# Fitting a minibinder to a DUF4144 family protein

The target is a DUF4144 family protein from Photobacterium sanguinicancri, or possibly one domain of it: MVSWPAILKLEGDSELTYFASQAQWNDSDDVHQAIYSDEDMLIDVTGKIFKLLEQPTQASLSMPEPVPSSSTIQLRSDNTSLYLDQICDLIKLHQSCIGDCCIAKISFPSIKHAIQSLAPAK

The starting design is a 68-residue minibinder: NQLQEAYRRARQLPPERQKELYKRAEEILRERGELDQIDPSLPPLERRLHQQSRIYRLIDEFLREQQQ

The site on the target includes helical residues D30 to Q33, the adjoining loop from A34 to Y36, hydrophobic L8 and L10, and acidic D13, E15, D40 and E54. The binder meets it with helices 1 and 3. All structures and binding effects here are inferred by computation, and none has been measured. Each step alters the parent sequence, meaning the best design so far.

## The binder's N-terminus and interface helices

Binder N1 only brushes target Q33. Would the N1S variant bind less well than the parent sequence? No, it is predicted to bind better, and N1S is carried forward. Serine makes the same glancing contact, so the contacts do not explain the gain.

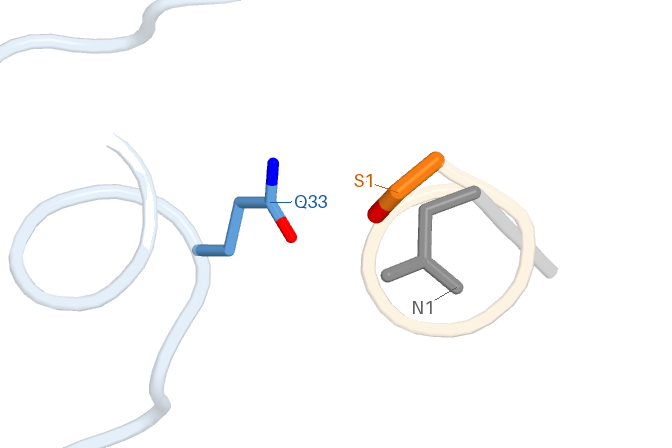
N1S beside target Q33, with the old side chain gray, the new one orange and target residues blue. The close-ups each come from a single predicted structure, whose polar contacts are dashed; the text follows the consensus of the predictions, so the two can differ.

Binder Y7 touches target I35 and E54, P44 rests on target E15, R47 pairs with target D13 and E15, and R48 engages target L10, I35 and D40. Could Y7W+P44N+R47K+R48W boost affinity? No, predicted binding drops sharply, and no reliable pose emerges. Tryptophan cannot replace R48's salt bridge to D40, which is one possible cause among four substitutions.

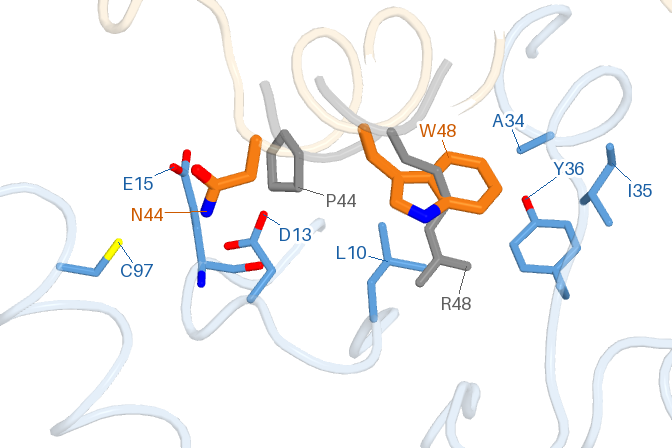
R48W and P44N, overlaid on the parent pose, near target L10, D13, E15 and I35.

Binder Y7 hydrogen-bonds to target E54, R11 forms a salt bridge with it, R47 bridges target D13 and E15, and L49 lies against target D30, Q33 and A34. Does Y7N+R11E+R47K+L49I hold on more tightly? Seemingly not; its modelled grip loosens. I49 keeps leucine's contacts, but both links to E54 disappear and K47 reaches only D13. Binder R48 gains a hydrogen bond to the backbone of target E11, while Q4 loses its bond to target Q33. Poorer pairing with the target's acids is a plausible cause.

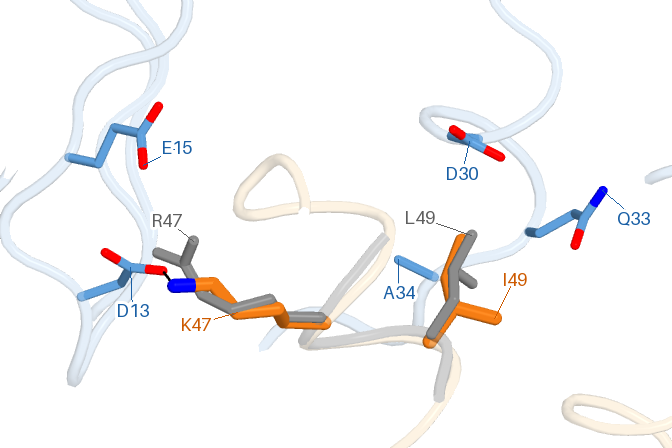
L49I and R47K with target D13, E15, D30, Q33 and A34.

## Around target D30 to I35

Would L49I alone, at that same contact with target D30, Q33 and A34, weaken binding? No, it is predicted to bind about as well, and the parent sequence stays. Isoleucine covers the same residues, and binder S1 settles against target Q33. The similar hydrophobic side chains seem interchangeable, which points to the other substitutions for the previous loss.

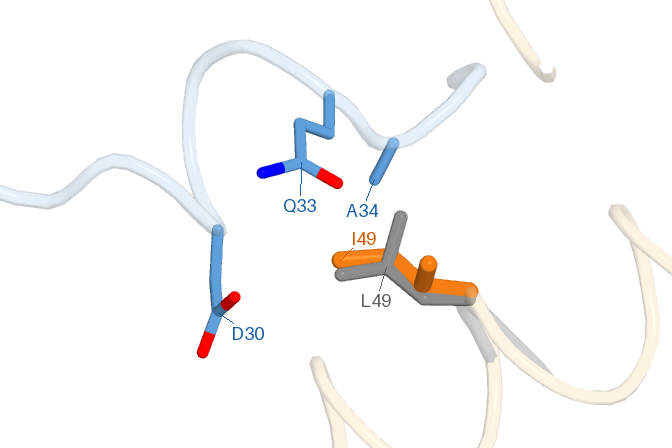
L49I against target D30, Q33 and A34.

Binder Q2 has no lasting target contact, L49 sits as before, and Q52 lies against target I35 and hydrogen-bonds to its backbone. Could Q2E+L49I+Q52N raise affinity? Yes, the prediction improves, and all three join the parent sequence. E2 makes no steady contact, while I49 and N52 preserve the old ones. Since L49I alone is neutral, the other substitutions or the combination presumably help, though the contacts do not show how.

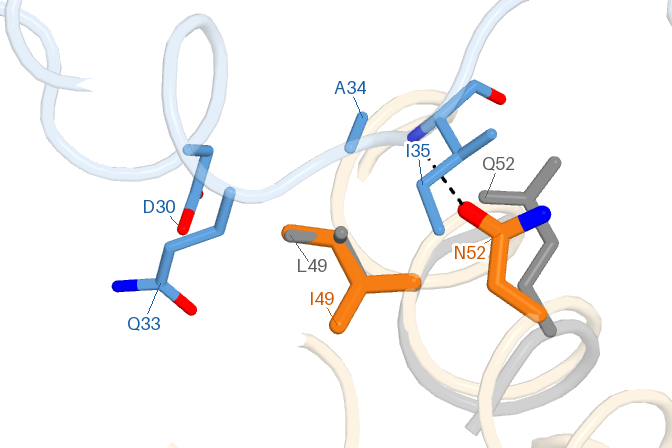
L49I and Q52N with target D30, Q33, A34 and I35.

Binder R47 pairs with target D13 and E15, R48 touches target L10, the I35 backbone and D40, and I49 covers target D30, Q33 and A34. Does R47K+R48A+I49T grip more tightly? Seemingly not; its predicted hold is far weaker. K47 keeps only D13, A48 just grazes L10, and T49 just grazes A34. Binder P44 picks up target D13, but the smaller side chains probably surrender too much packing and charge pairing.

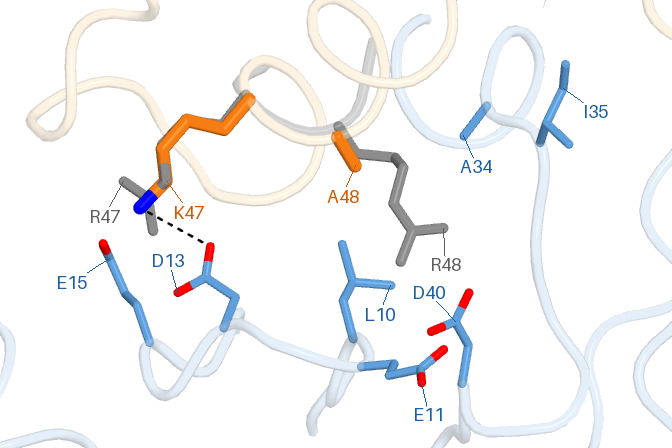
R48A and R47K near target L10, D13, E15, I35 and D40.

Binder Q4 hydrogen-bonds to the backbone of target Q33, R11 and R47 pair with target acids, and L45 nestles among target L8, L10, D30, V31 and Y36. Would Q4V+R11E+L45I+R47N bind less well? Yes, much less well in the model, and the pose shifts. The hydrogen bond and both arginines' salt bridges vanish, and I45 gains target A34 but misses L8 and L10. Binder L3, Y7 and I49 also lose contacts, so the damage appears widely spread.

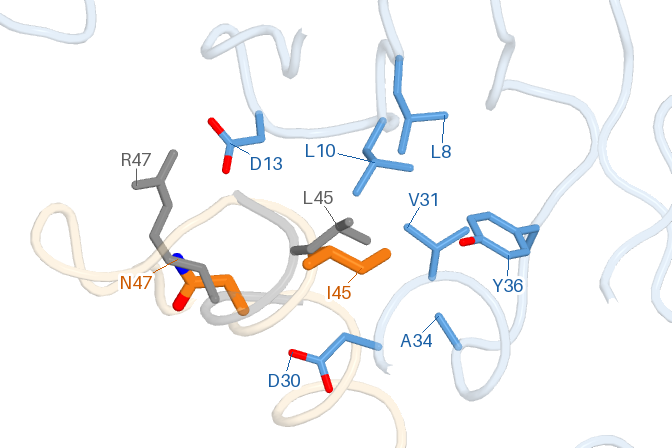
L45I and R47N with target L8, L10, D13, D30, V31 and Y36.

Binder N52 touches target I35 and hydrogen-bonds to its backbone. Could N52F strengthen binding? No, it is predicted to reduce binding greatly. Phenylalanine still contacts I35, but its ring cannot make the hydrogen bond. Binder Y56 also loses I35, and Y7 loses its bond to target E54. This single substitution suggests that position 52 needs a polar group, as glutamine and asparagine provide, and that a bulky ring disturbs its neighbours.

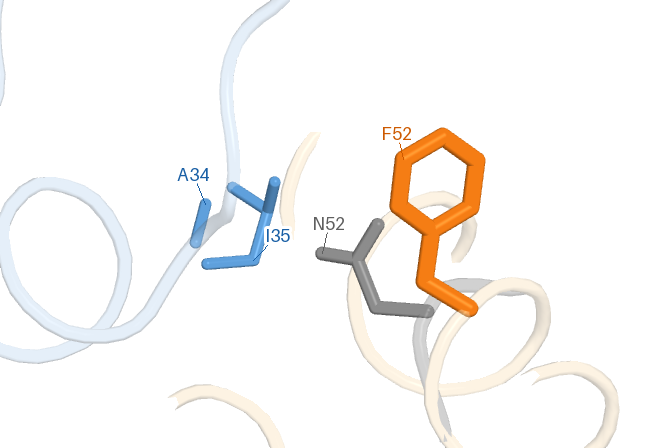
N52F beside target A34 and I35.

## The hydrophobic patch and nearby acids

Binder R11 pairs with target E54, P44 and R47 meet target E15, and L45 fills the patch around target L8, L10 and V31. Does R11F+P44A+L45K+R47H hold more firmly? Seemingly not; predicted binding is far poorer, with no dependable pose. Burying a charged lysine in that patch could be costly, as could removing two arginines that face acids.

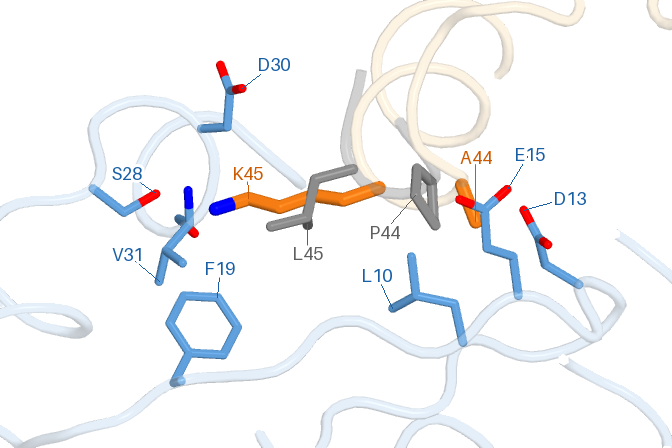
L45K and P44A, superposed on the parent pose, near target L10, E15, F19, D30 and V31.

Binder L3 rests on target I35, L45 occupies the hydrophobic patch, and R47 bridges target D13 and E15. Would L3I+L45Y+R47H bind less well? Yes, far less well by prediction, and its placement is uncertain. Tyrosine may be too large for leucine's niche, and mostly neutral histidine is a poor partner for two acids, but neither is tested alone.

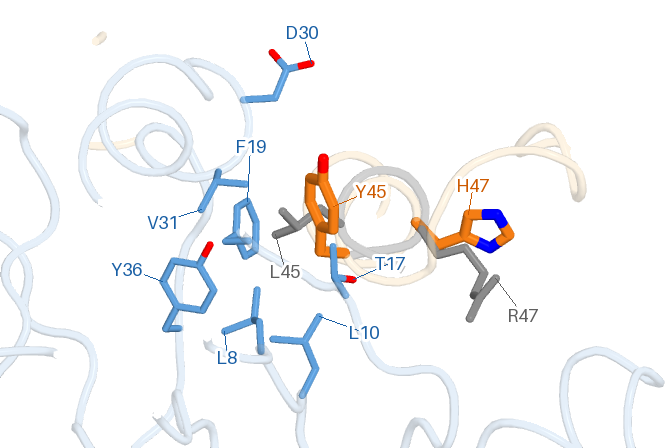
L45Y and R47H with target L8, L10, F19, V31 and Y36.

## Contacts along helices 1 and 3

Binder Q4 hydrogen-bonds to the backbone of target Q33. Could Q4R boost affinity? No, computed binding stays about level, and the substitution is not adopted at this step. Arginine lies along target Q33, bonds to the A34 backbone and forms a salt bridge with E54. Binder Y7 meanwhile loses its hydrogen bond to E54, so the gains and losses may cancel.

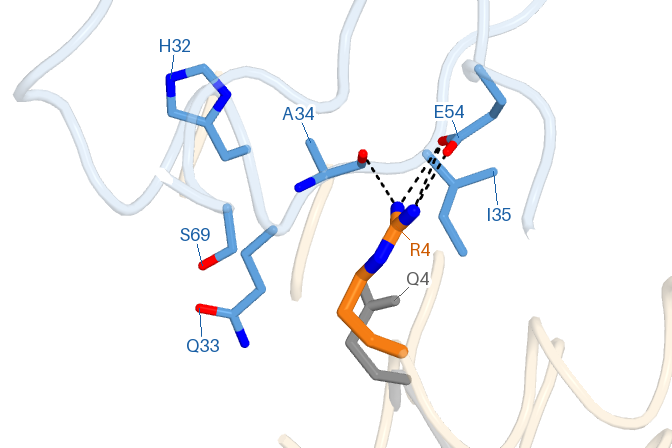
Q4R with target Q33, A34, I35 and E54.

Binder Y7 touches target I35 and E54, L45 fills the hydrophobic patch, R47 pairs with target D13 and E15, and R48 engages target L10, I35 and D40. Does Y7K+L45V+R47K+R48V hold on more tightly? Seemingly not; its modelled grip loosens greatly. K7 forms a salt bridge with E54, but V45 retains only target D30 and V31, K47 loses E15, and V48 makes only faint contacts. The valines are probably too short to do the work of leucine and arginine.

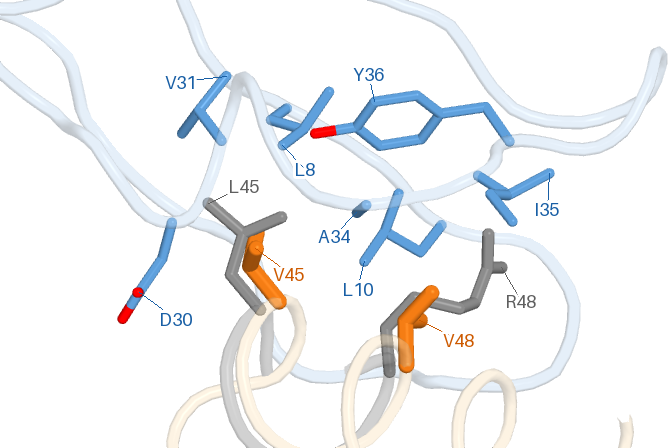
L45V and R48V among target L8, L10, D30, V31, I35 and Y36.

Binder R11 and R48 pair with target E54 and D40, while L45 and I49 flank target D30. Would R11N+L45I+R48M+I49V weaken binding? Yes, severely in the prediction, which finds no trustworthy pose. Methionine offers length without arginine's charge or hydrogen-bond donors, and that may contribute, along with altered packing at 45 and 49.

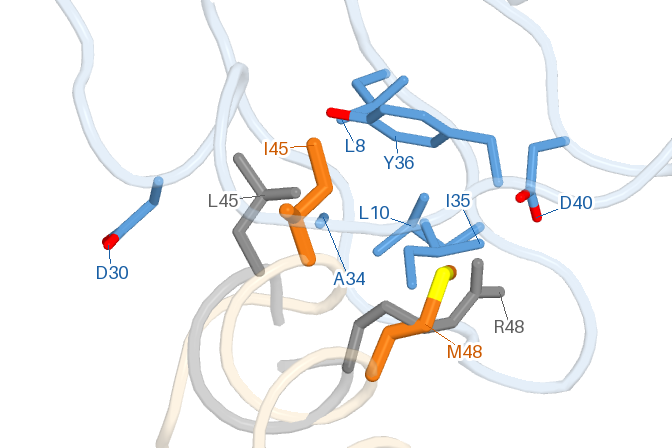
L45I and R48M, placed on the parent pose, near target L8, L10, I35, Y36 and D40.

Binder L3 touches target I35, E46 sits near the like-charged target D30, and R48 and N52 both bond to the I35 backbone. Could L3P+E46L+R48Q+N52F improve affinity? No, predicted binding falls steeply, and no convincing pose forms. N52F is already damaging alone, while proline may disturb helix 1 and glutamine lacks the charge to pair with target D40. Any benefit from removing E46's charge is hidden.

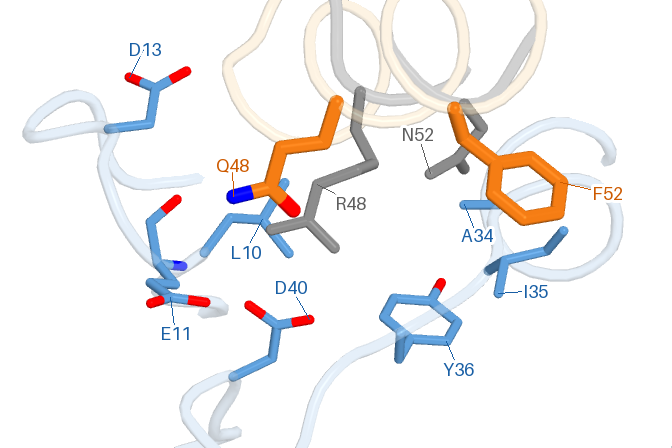
R48Q and N52F, overlaid on the parent pose, near target L10, A34, I35 and D40.

Binder L3 and N52 contact target I35, P44 rests on target E15, and R17 in helix 2 has no regular target partner. Does L3Q+R17E+P44A+N52F grip more firmly? Seemingly not; its computed hold is much weaker. A44 keeps E15 and E17 remains without a partner, but Q3 leaves I35, F52 lacks the backbone bond, and binder L45 loses target Y36. N52F could account for much of the decline.

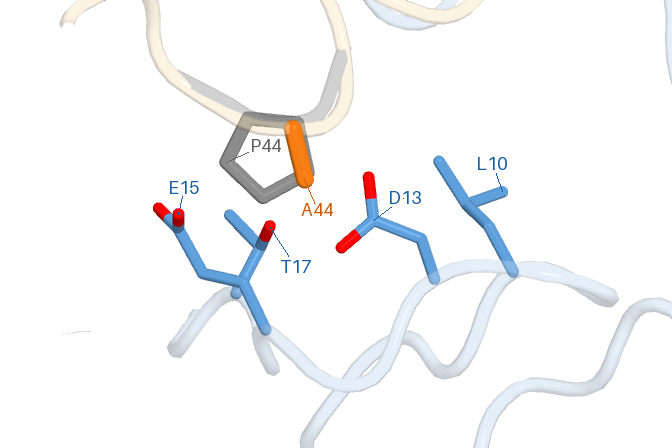
P44A near target L10, D13, E15 and T17.

Binder Y7 and N52 meet target I35, L45 sits in the hydrophobic patch, and R47 bridges target D13 and E15. Would Y7K+L45I+R47Y+N52R bind less well? Yes, it is expected to bind far less well, with no reliable placement. Tyrosine removes a positive charge facing two acids, and arginine may crowd position 52, though the individual effects cannot be separated.

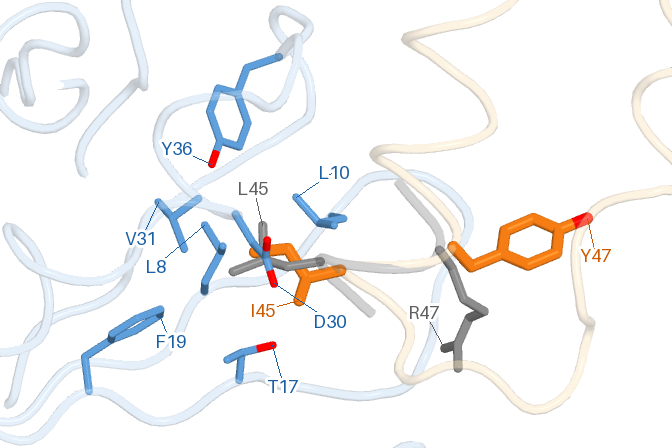
L45I and R47Y with target L8, L10, T17, F19, V31 and Y36.

Binder Q4 bonds to the backbone of target Q33, E46 lies near target D30, and L29 and L63 have no steady target contacts. Could Q4R+L29V+E46Q+L63I boost affinity? Yes, predicted binding improves, and all four are kept. R4 again engages target Q33, A34 and E54 as Y7's hydrogen bond disappears, while V29 and I63 stay off the interface. Q46 now touches and hydrogen-bonds to D30. Because Q4R alone is neutral, turning repulsion into a hydrogen bond is an attractive explanation, but E46Q is never isolated.

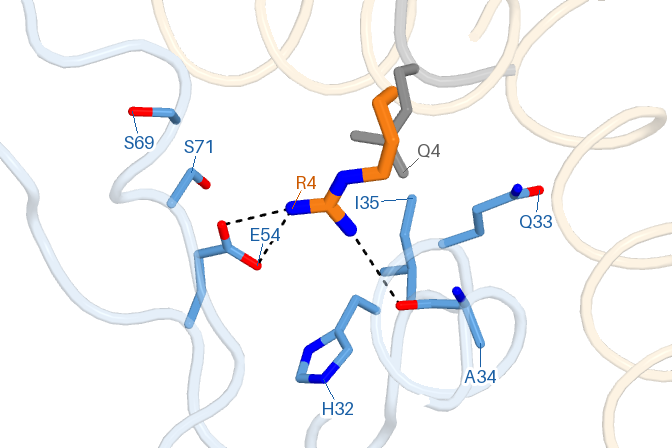
Q4R beside target Q33, A34, I35 and E54.

## What the target wants from a binder

The best design carries N1S+Q2E+Q4R+L29V+E46Q+L49I+Q52N+L63I and is predicted, with a confidently modelled interface, to bind far better than the starting design: SELREAYRRARQLPPERQKELYKRAEEIVRERGELDQIDPSLPPLQRRIHQNSRIYRLIDEFIREQQQ

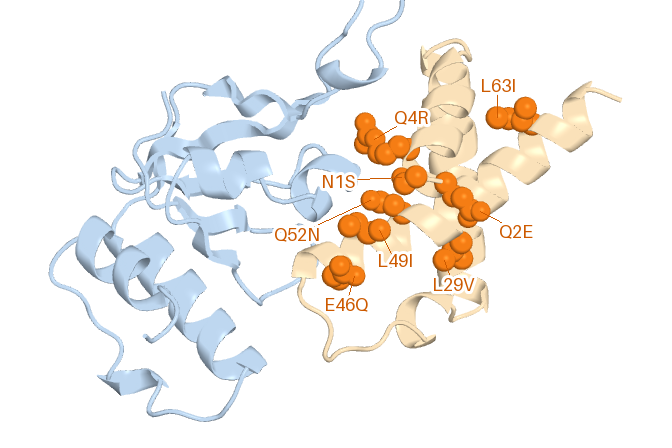
The final complex, with the target pale blue, the binder pale orange and side chains changed from the start as orange spheres.

The predictions favor an interface carried mainly by binder helix 3. Leucine at 45 fills the patch around target L8, L10, V31 and Y36. Arginine at 47 reaches both target D13 and E15, and arginine at 48 combines packing on target L10, a bond to the I35 backbone and a salt bridge to D40. Every variant replacing any of these three fares worse, though always with other substitutions present.

Position 49 accepts leucine or isoleucine, and position 52 suits an amide that can bond to the backbone of target I35. Binder L3, Y7 and Y56 surround that target residue with hydrophobic surface. The best design also places neutral Q46 beside target D30 and positive R4 against target E54.

The predictions argue most directly against phenylalanine at 52. More tentatively, they disfavor shrinking, enlarging or charging position 45, giving up the arginines at 47 and 48, and setting acidic side chains opposite the target's own.